# Designing a minibinder for a DUF4286 domain-containing protein

Target sequence, from a DUF4286 domain-containing protein of a Bacteroidota bacterium: MIIYNTTINVNDDIVDDFINWIKQKYIPKIIDTRLFIEVNLFEVLVEEEMGGITFSLQHSIRSIDDYNEFNEKYFQKFDKMFYDKFTNNYVTFSSILQKVEL

Starting design, a minibinder of 86 residues: GLTAIREVDGGRLTLTLEFEPNITDEDLDEAIAIVKELLEENKDDKMSQTVLRPGLDVIEAIKNSDDPRARSHPQVFTWRIPVPNQ

Predicted starting complex, target first:
């Protein structure tokens, strides 16, 4: 299992709109691709830097092959959805995590 | 090896750093240099700092780790930030 994590810092004045948009628009559309097991949004509780609120948007994916398909076919669509909605009011850092079997 | 991919669209920079398995010190040093340059170019942009700094911290943690598993798997890091020169 793979976690595609996106850390997102958003401007203070759009936080409520961001949370609602993730719930009502983003998650339903990205789940419709059928590449994701689930998608969850977390607020980062400990921040040392000034400005905005930071979230972790975690996408659970069955395999690296499904991530590669998302990246090839869908990444630009969802990236554009974010930009069309929020423009310069957010920044992101994404990484890929492999589940360690315990 | 490290592959660094830089794309600019609509006033936004996408930086992707792709590491092949068995990540070397040379790969990590190159990645650190790239991210540090972006931090300096964006020193007046607090939002960009909030995502560039944690990414740099992860790359530096990989370099400083005594655990060989930190380097055995491929890694992909992606940033989306404003273009530094407006």
């Amino acid at each position: 299992m793979i976690i595609y994590n996106t850390t997102i810092n958003v401007n203070d004045d759009i936080v409520d709109d961001f949370i609602n948009w993730i719930k009502q628009k983003y998650i339903p559309k990205i789940i419709d691709t059928r590449l994701f097991i689930e998608v969850n949004l977390f607020e980062v509780l400990v921040e040392e830097e000034m400005g905005g609120i930071t979230f972790s948007l975690q996408h659970s994916i069955r395999s690296i092959d499904d991530y590669n398909e998302f990246n090839e076919k869908y990444f630009q669509k969802f990236d554009k959805m974010f930009y069309d909605k929020f423009t310069n009011n957010y920044v992101t850092f994404s990484s890929i995590l492999q589940k360690v079997e315990l | 090896g490290l592959t660094a991919i830089r794309e600019v669209d609509g006033g936004r920079l996408t930086l992707t750093l792709e590491f092949e398995p068995n990540i070397t010190d040379e790969d990590l040093d190159e990645a650190i240099a790239i991210v540090k340059e972006l931090l300096e170019e964006n020193k007046d942009d607090k939002m960009s700092q909030t995502v560039l700094r944690p990414g740099l911290d992860v790359i530096e943690a990989i370099k400083n780790s005594d655990d060989p598993r930190a380097r055995s798997h491929p890694q992909v890091f992606t940033w989306r930030i404003p273009v530094p020169n407006q």

The site centers on a target strand running from Tyr90 to Ile96, flanked by the region around Asn9 and by a helix bearing Asp79 and Tyr83. The binder's third strand pairs with the target strand, its second helix rests alongside, and its Arg12 reaches the target helix.

All structures and binding effects described here are computed predictions, not measurements. Each mutant carries one substitution and is compared with the baseline, the best design up to that point.

## 1. F77M

Taken alone, the F77M mutant may well bind the target as tightly as the baseline. Phe77, on the binder's third strand, lies against the target's Phe93 and Ser95. Methionine reaches only Phe93, which suggests that a flexible hydrophobic side chain suffices and that the Ser95 contact adds little. The baseline keeps Phe77.

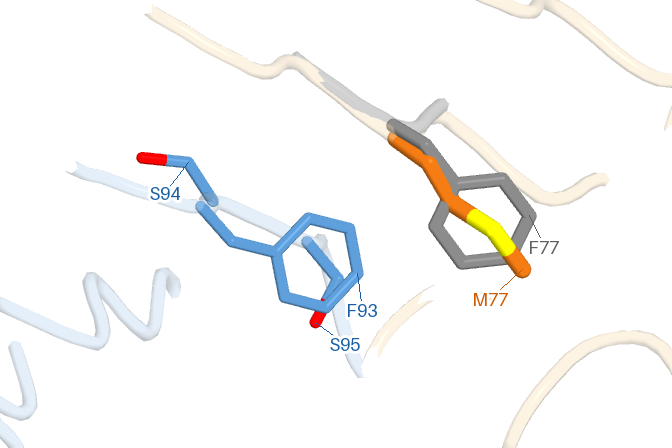
F77M near the target's Phe93, Ser94 and Ser95, with the old side chain in gray, the new one in orange and target residues in blue. In every panel, a dashed line is a polar contact in that particular model; the discussion ignores those that don't recur across predictions.

## 2. P82F

With P82F, the predicted association with the target improves greatly. Pro82, further along the same strand, touches the target's Val91. Phenylalanine keeps that contact and extends to the target's Asn88, although binder Met47 loses touch with Val91. The larger ring probably covers surface that proline leaves exposed. This mutant becomes the baseline.

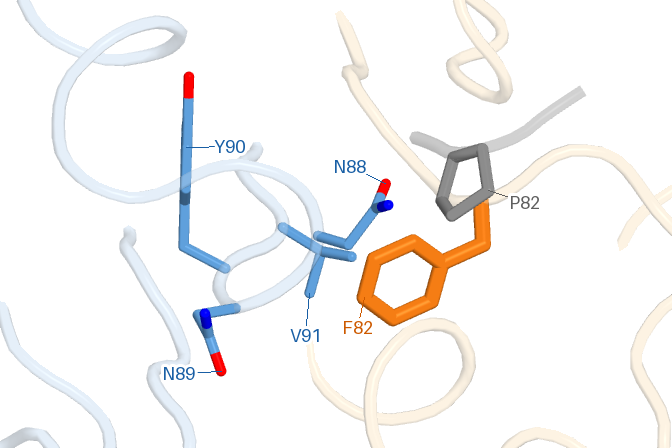
P82F beside the target's Asn88, Asn89, Tyr90 and Val91.

## 3. W79H

Let's talk about W79H. It is predicted to hurt binding badly. Trp79 sits in the binder's third strand against the target's Phe93. Histidine still touches that ring, and binder Met47 and Phe82 even gain contacts with the target's Val91 and Tyr90, respectively. A smaller, more polar ring is presumably a poor partner for this hydrophobic surface. Trp79 stays.

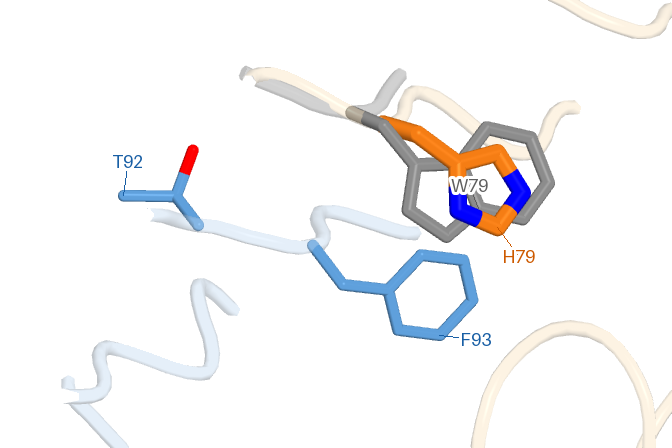
W79H with the target's Thr92 and Phe93.

## 4. W79F

Here is the call for W79F: predicted binding is flat. Phenylalanine meets the target's Phe93 just as tryptophan does. Set beside the histidine result, this suggests that the position needs a sizable nonpolar ring, though not specifically an indole. The baseline is unchanged.

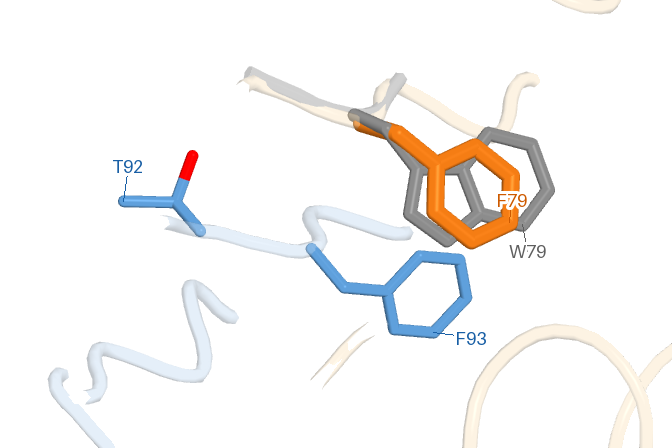
W79F next to Thr92 and Phe93 of the target.

## 5. Q49Y

Mutant Q49Y behaves as a compromised binder in the predictions. Position 49 lies in the binder's second helix, where neither glutamine nor tyrosine makes a steady contact with the target. The contacts therefore leave the loss unexplained, and Gln49 is retained.

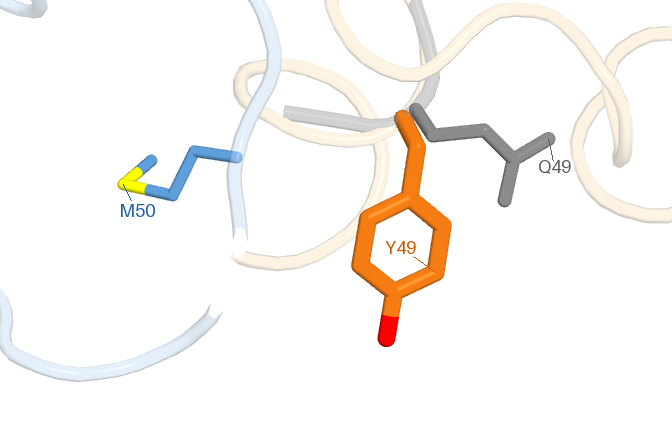
Q49Y and the target's Met50.

## 6. R12M

On its own, R12M is expected to bind less tightly than the baseline. Arg12, on the binder's second strand, forms a salt bridge with the target's Asp79, leans on Tyr83 and hydrogen-bonds to Tyr90. Methionine preserves only the Tyr83 contact. Nearby, binder Arg80 gains a backbone hydrogen bond to the target's Thr92 and leaves Phe75.

Methionine can mimic arginine's hydrocarbon stem but not its charged, hydrogen-bonding tip, which likely accounts for the loss. Arg12 stays.

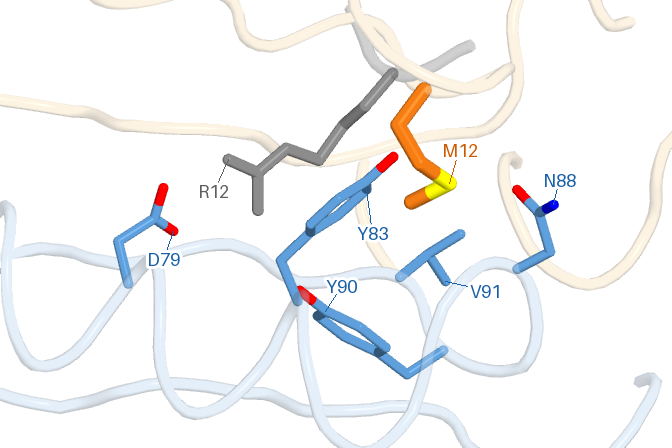
R12M among the target's Asp79, Tyr83, Asn88, Tyr90 and Val91.

## 7. W79S

With W79S, the modelled association deteriorates sharply. Serine still touches the target's Phe93, but offers little surface to bury. Binder Gly10 loses its backbone hydrogen bond to the target's Tyr83. Binder Met47 gains contact with the target's Val91, and binder Val76 pairs its backbone with Ile96, evidently without making up the deficit.

The results at position 79 agree: large nonpolar rings seem to suit it, while smaller polar groups do not. The baseline keeps tryptophan.

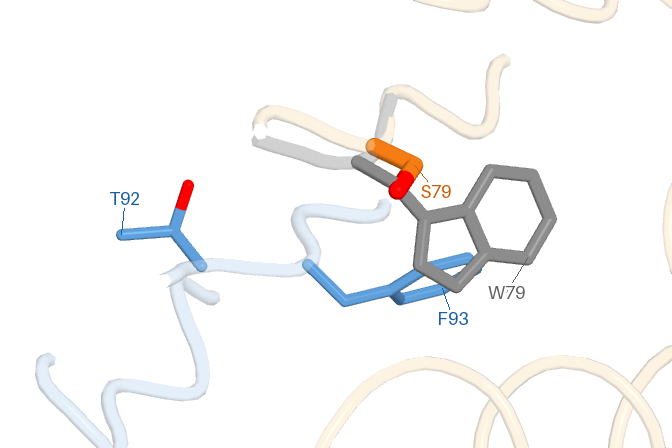
W79S facing the target's Thr92 and Phe93.

## 8. R80K

Consider R80K. It is predicted to help binding. Arg80, in the binder's third strand, pairs its backbone with the target's Thr92, forms a salt bridge with Asp79, and rests against both Asp79 and Phe75. Lysine keeps everything except the Phe75 contact.

No new contact explains the gain. Perhaps arginine's broad guanidinium group fits less comfortably beside the target helix than a slimmer side chain does. Lys80 joins Phe82 in the baseline.

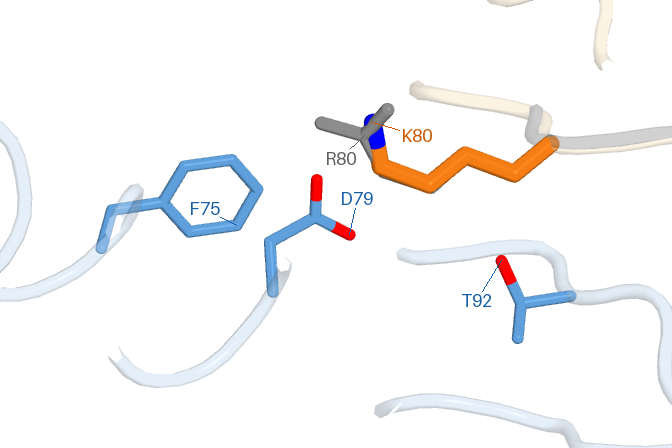
R80K with the target's Phe75, Asp79 and Thr92.

## 9. S48G

For S48G, the call is that predicted binding is down. Ser48, in the binder's second helix, only grazes the target's Val91, and glycine does the same. The contacts offer no explanation, but glycine's backbone freedom often destabilizes helices and could loosen this one. Ser48 is kept.

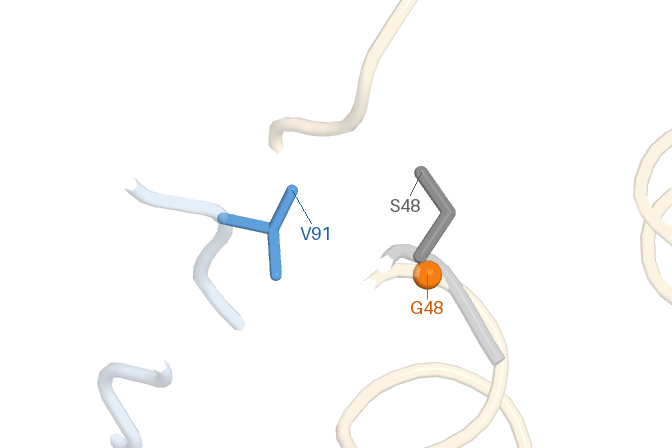
S48G near the target's Val91.

## 10. R69N

Mutant R69N is computed to be about equivalent to the baseline. Arg69, in the binder's third helix, just brushes the target's Val100, and asparagine has no lasting contact. Elsewhere, binder Thr50 gains a hydrogen bond to the target's Asn9, while binder Val76 loses contact with Ile96. Position 69 appears peripheral, and the substitution is not carried forward.

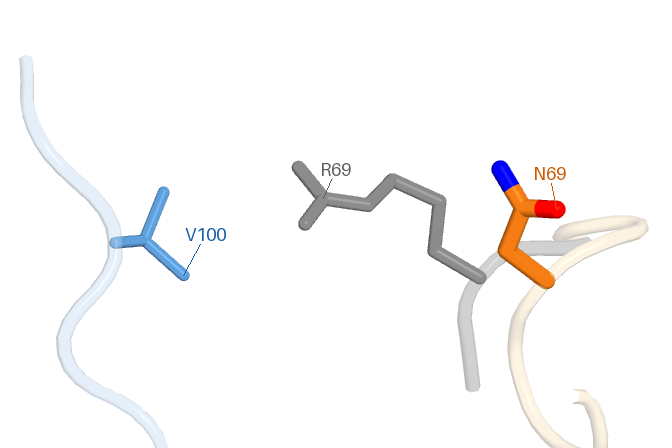
R69N and the target's Val100.

## 11. T78I

Taken alone, the T78I mutant may well bind far less tightly than the baseline. Thr78, in the binder's third strand, pairs its backbone with the target's Ser94. Isoleucine keeps the pairing and adds side-chain contact with that serine. Meanwhile, binder Met47 shifts from the target's Asn9 toward Asn89, Tyr90 and Val91, and binder Arg12 loses contact with Tyr83.

One reading is that a bulkier group without a hydroxyl fits poorly here and nudges the binder out of position. An added contact need not be a favorable one. Thr78 stays.

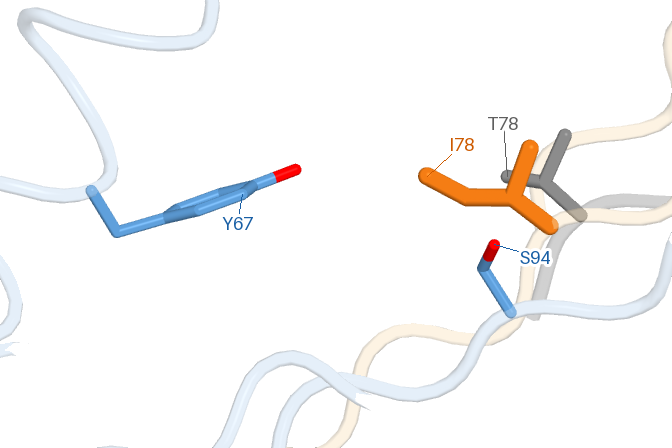
T78I beside the target's Tyr67 and Ser94.

## 12. I81D

With I81D, the predicted association seems to deteriorate severely. Ile81, in the binder's third strand, makes a hydrophobic contact with the target's Val91. The mutant yields no reliable bound structure, so its contacts cannot be described. Burying a carboxylate against valine would be costly, and aspartate is also a poor strand former; either could contribute. Ile81 remains.

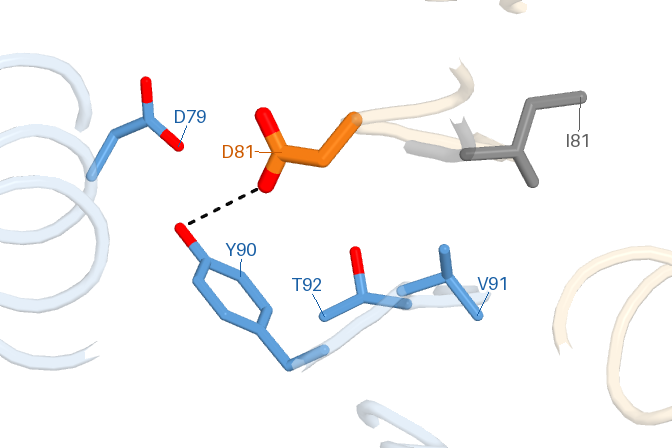
I81D with the target's Asp79, Tyr90, Val91 and Thr92.

## 13. Q49E

Let's turn to Q49E. It is not expected to change binding appreciably. In the current baseline, binder Gln49 lightly touches the target's Met50. Glutamate has no steady contact, and binder Val76 loses touch with the target's Ile96. This helix position tolerates a polar residue shaped like glutamine better than it does tyrosine, though the contacts do not say why. The baseline is unchanged.

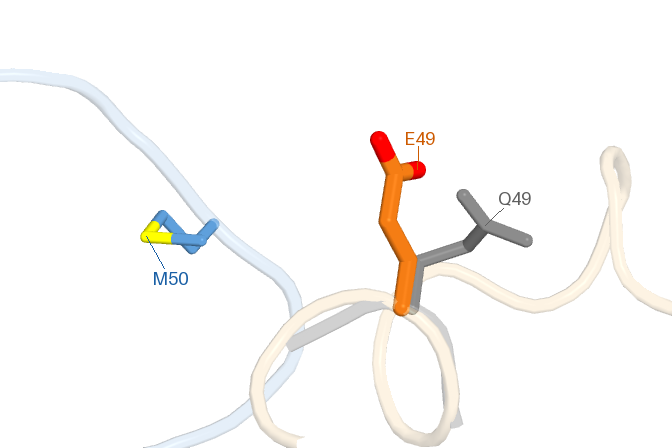
Q49E near Met50 of the target.

## 14. D9P

The call for D9P is that predicted binding is far down. Asp9, on the binder's first strand, only skims the target's Tyr83, and proline makes no steady contact. A few residues away, binder Arg12 loses its salt bridge with the target's Asp79 and comes to lie against Tyr90. Proline restricts the backbone and lacks an amide hydrogen, so it may distort the segment that positions Arg12. Asp9 is retained.

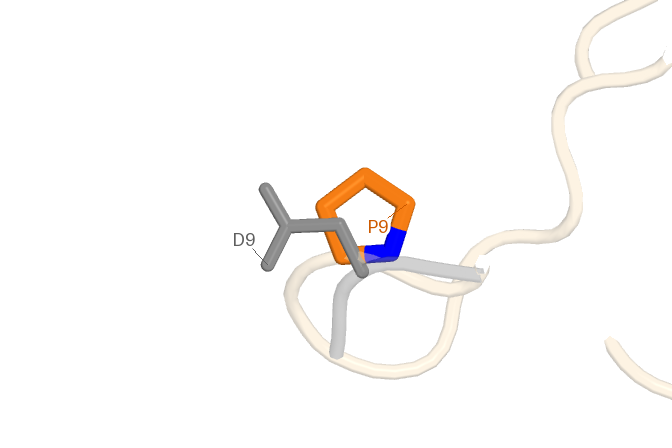
D9P in close-up, with no target residue near enough to be drawn.

## 15. P54V

Mutant P54V behaves as an improved binder in the predictions. Pro54, in the binder's second helix, has no steady target contact, whereas valine reaches the target's Phe93. Binder Thr50 also gains a hydrogen bond to the backbone of the target's Met50, while binder Val76 loses contact with Ile96.

Valine plausibly extends the hydrophobic cover that binder Phe77 and Trp79 give Phe93, and removing proline may also relax the helix. Val54 enters the baseline alongside Lys80 and Phe82.

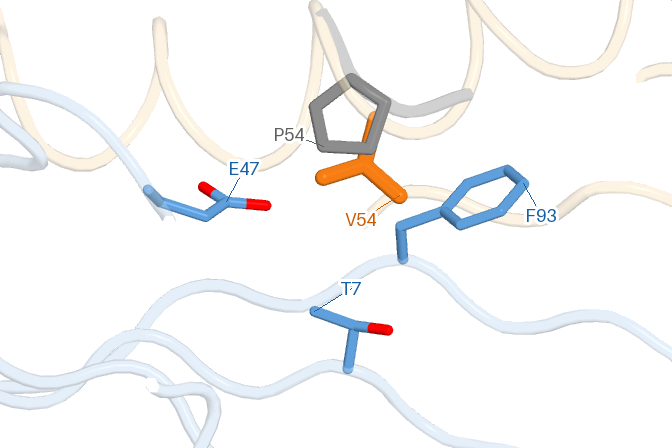
P54V with the target's Thr7, Glu47 and Phe93.

## 16. T78S

By itself, T78S is predicted to bind about as tightly as the baseline. Serine preserves the backbone pairing with the target's Ser94, so threonine's methyl group appears dispensable. Together with the isoleucine result, this points to a preference for a small, hydroxyl-bearing side chain, without separating size from polarity. Thr78 is kept.

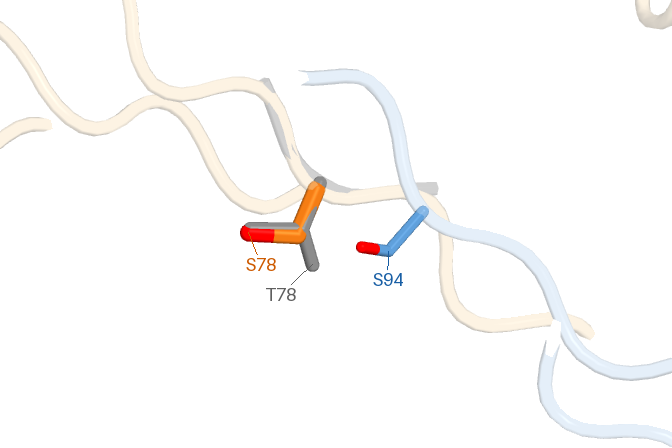
T78S opposite the target's Ser94.

## 17. K80H

With K80H, the modelled association seems to hold. Histidine gives up the salt bridge with the target's Asp79, but keeps the backbone pairing with Thr92 and gains a further backbone hydrogen bond to that residue. Binder Thr50 loses contact with the target's Asn9. The salt bridge from position 80 thus looks replaceable. Lys80 stays in the baseline.

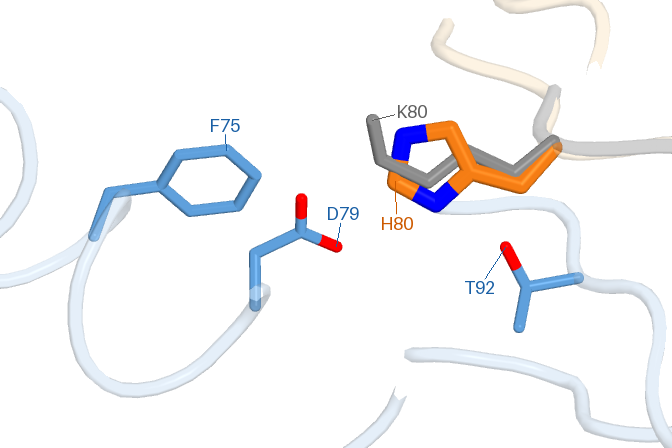
K80H among the target's Phe75, Asp79 and Thr92.

## 18. K80T

Now take K80T. It leaves predicted binding essentially unchanged. Like histidine, threonine loses the salt bridge to the target's Asp79, retains the pairing with Thr92 and adds a backbone hydrogen bond there. Binder Thr50 and Ile81 lose their contacts with the target's Asn9 and Val91, respectively. Since lysine, histidine and threonine fare alike, the backbone probably matters more here than the charge. The baseline stands.

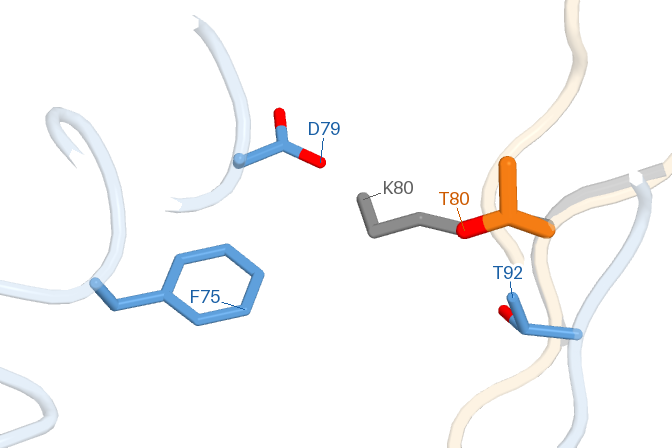
K80T beside the target's Phe75, Asp79 and Thr92.

## 19. F77L

Here is the call for F77L: computed binding is level. Leucine, like methionine, keeps the contact with the target's Phe93 and drops the one with Ser95. Binder Val58 also comes to touch Phe93, while binder Thr50 leaves the target's Asn9. Position 77 seems to need hydrophobic bulk more than aromaticity. Phe77 is retained.

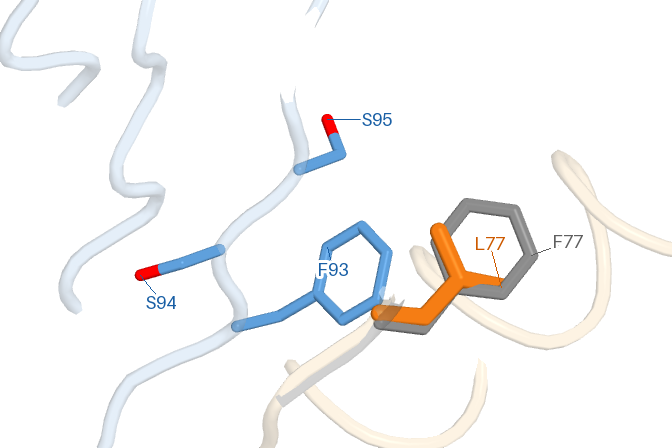
F77L with the target's Phe93, Ser94 and Ser95.

## The final design

The best design combines P82F, R80K and P54V. It is predicted to bind far better than the starting design, and its interface is modelled with confidence.

Final sequence: GLTAIREVDGGRLTLTLEFEPNITDEDLDEAIAIVKELLEENKDDKMSQTVLRVGLDVIEAIKNSDDPRARSHPQVFTWKIFVPNQ

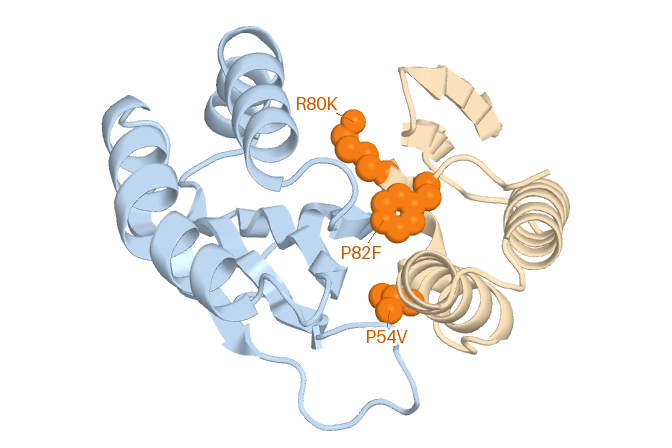
The whole final complex, with the target in pale blue, the binder in pale orange and the side chains that differ from the start as orange spheres.

## What this target wants from a binder

The predictions favor a binder strand that pairs with the target's Ser94 and Thr92 through positions 78 and 80. Position 78 does best with threonine or serine. Position 80 accepts lysine, histidine or threonine, with lysine preferred over arginine.

They also favor hydrophobic cover for the target's Phe93 and Val91. Around Phe93, the binder benefits from tryptophan or phenylalanine at 79, phenylalanine, leucine or methionine at 77, and valine at 54. Around Val91, the preferred residues are isoleucine at 81 and phenylalanine at 82, which in the final model also reaches the target's Asn88 and Tyr90.

On one flank, binder Arg12 supplies charge and hydrogen bonding for the target's Asp79 and Tyr90. On the other, binder Met47 and Thr50 lie against the region around the target's Asn9, and binder Val51 meets Val91 and Thr92, though these three positions are untested.

The predictions argue most strongly against smaller polar residues at binder position 79, aspartate at 81, isoleucine at 78 and proline at 9. They also disfavor methionine at 12, glycine at 48 and tyrosine at 49. Positions 9, 48 and 49 have little or no contact with the target, so even residues at the edge of the interface need to be chosen with care.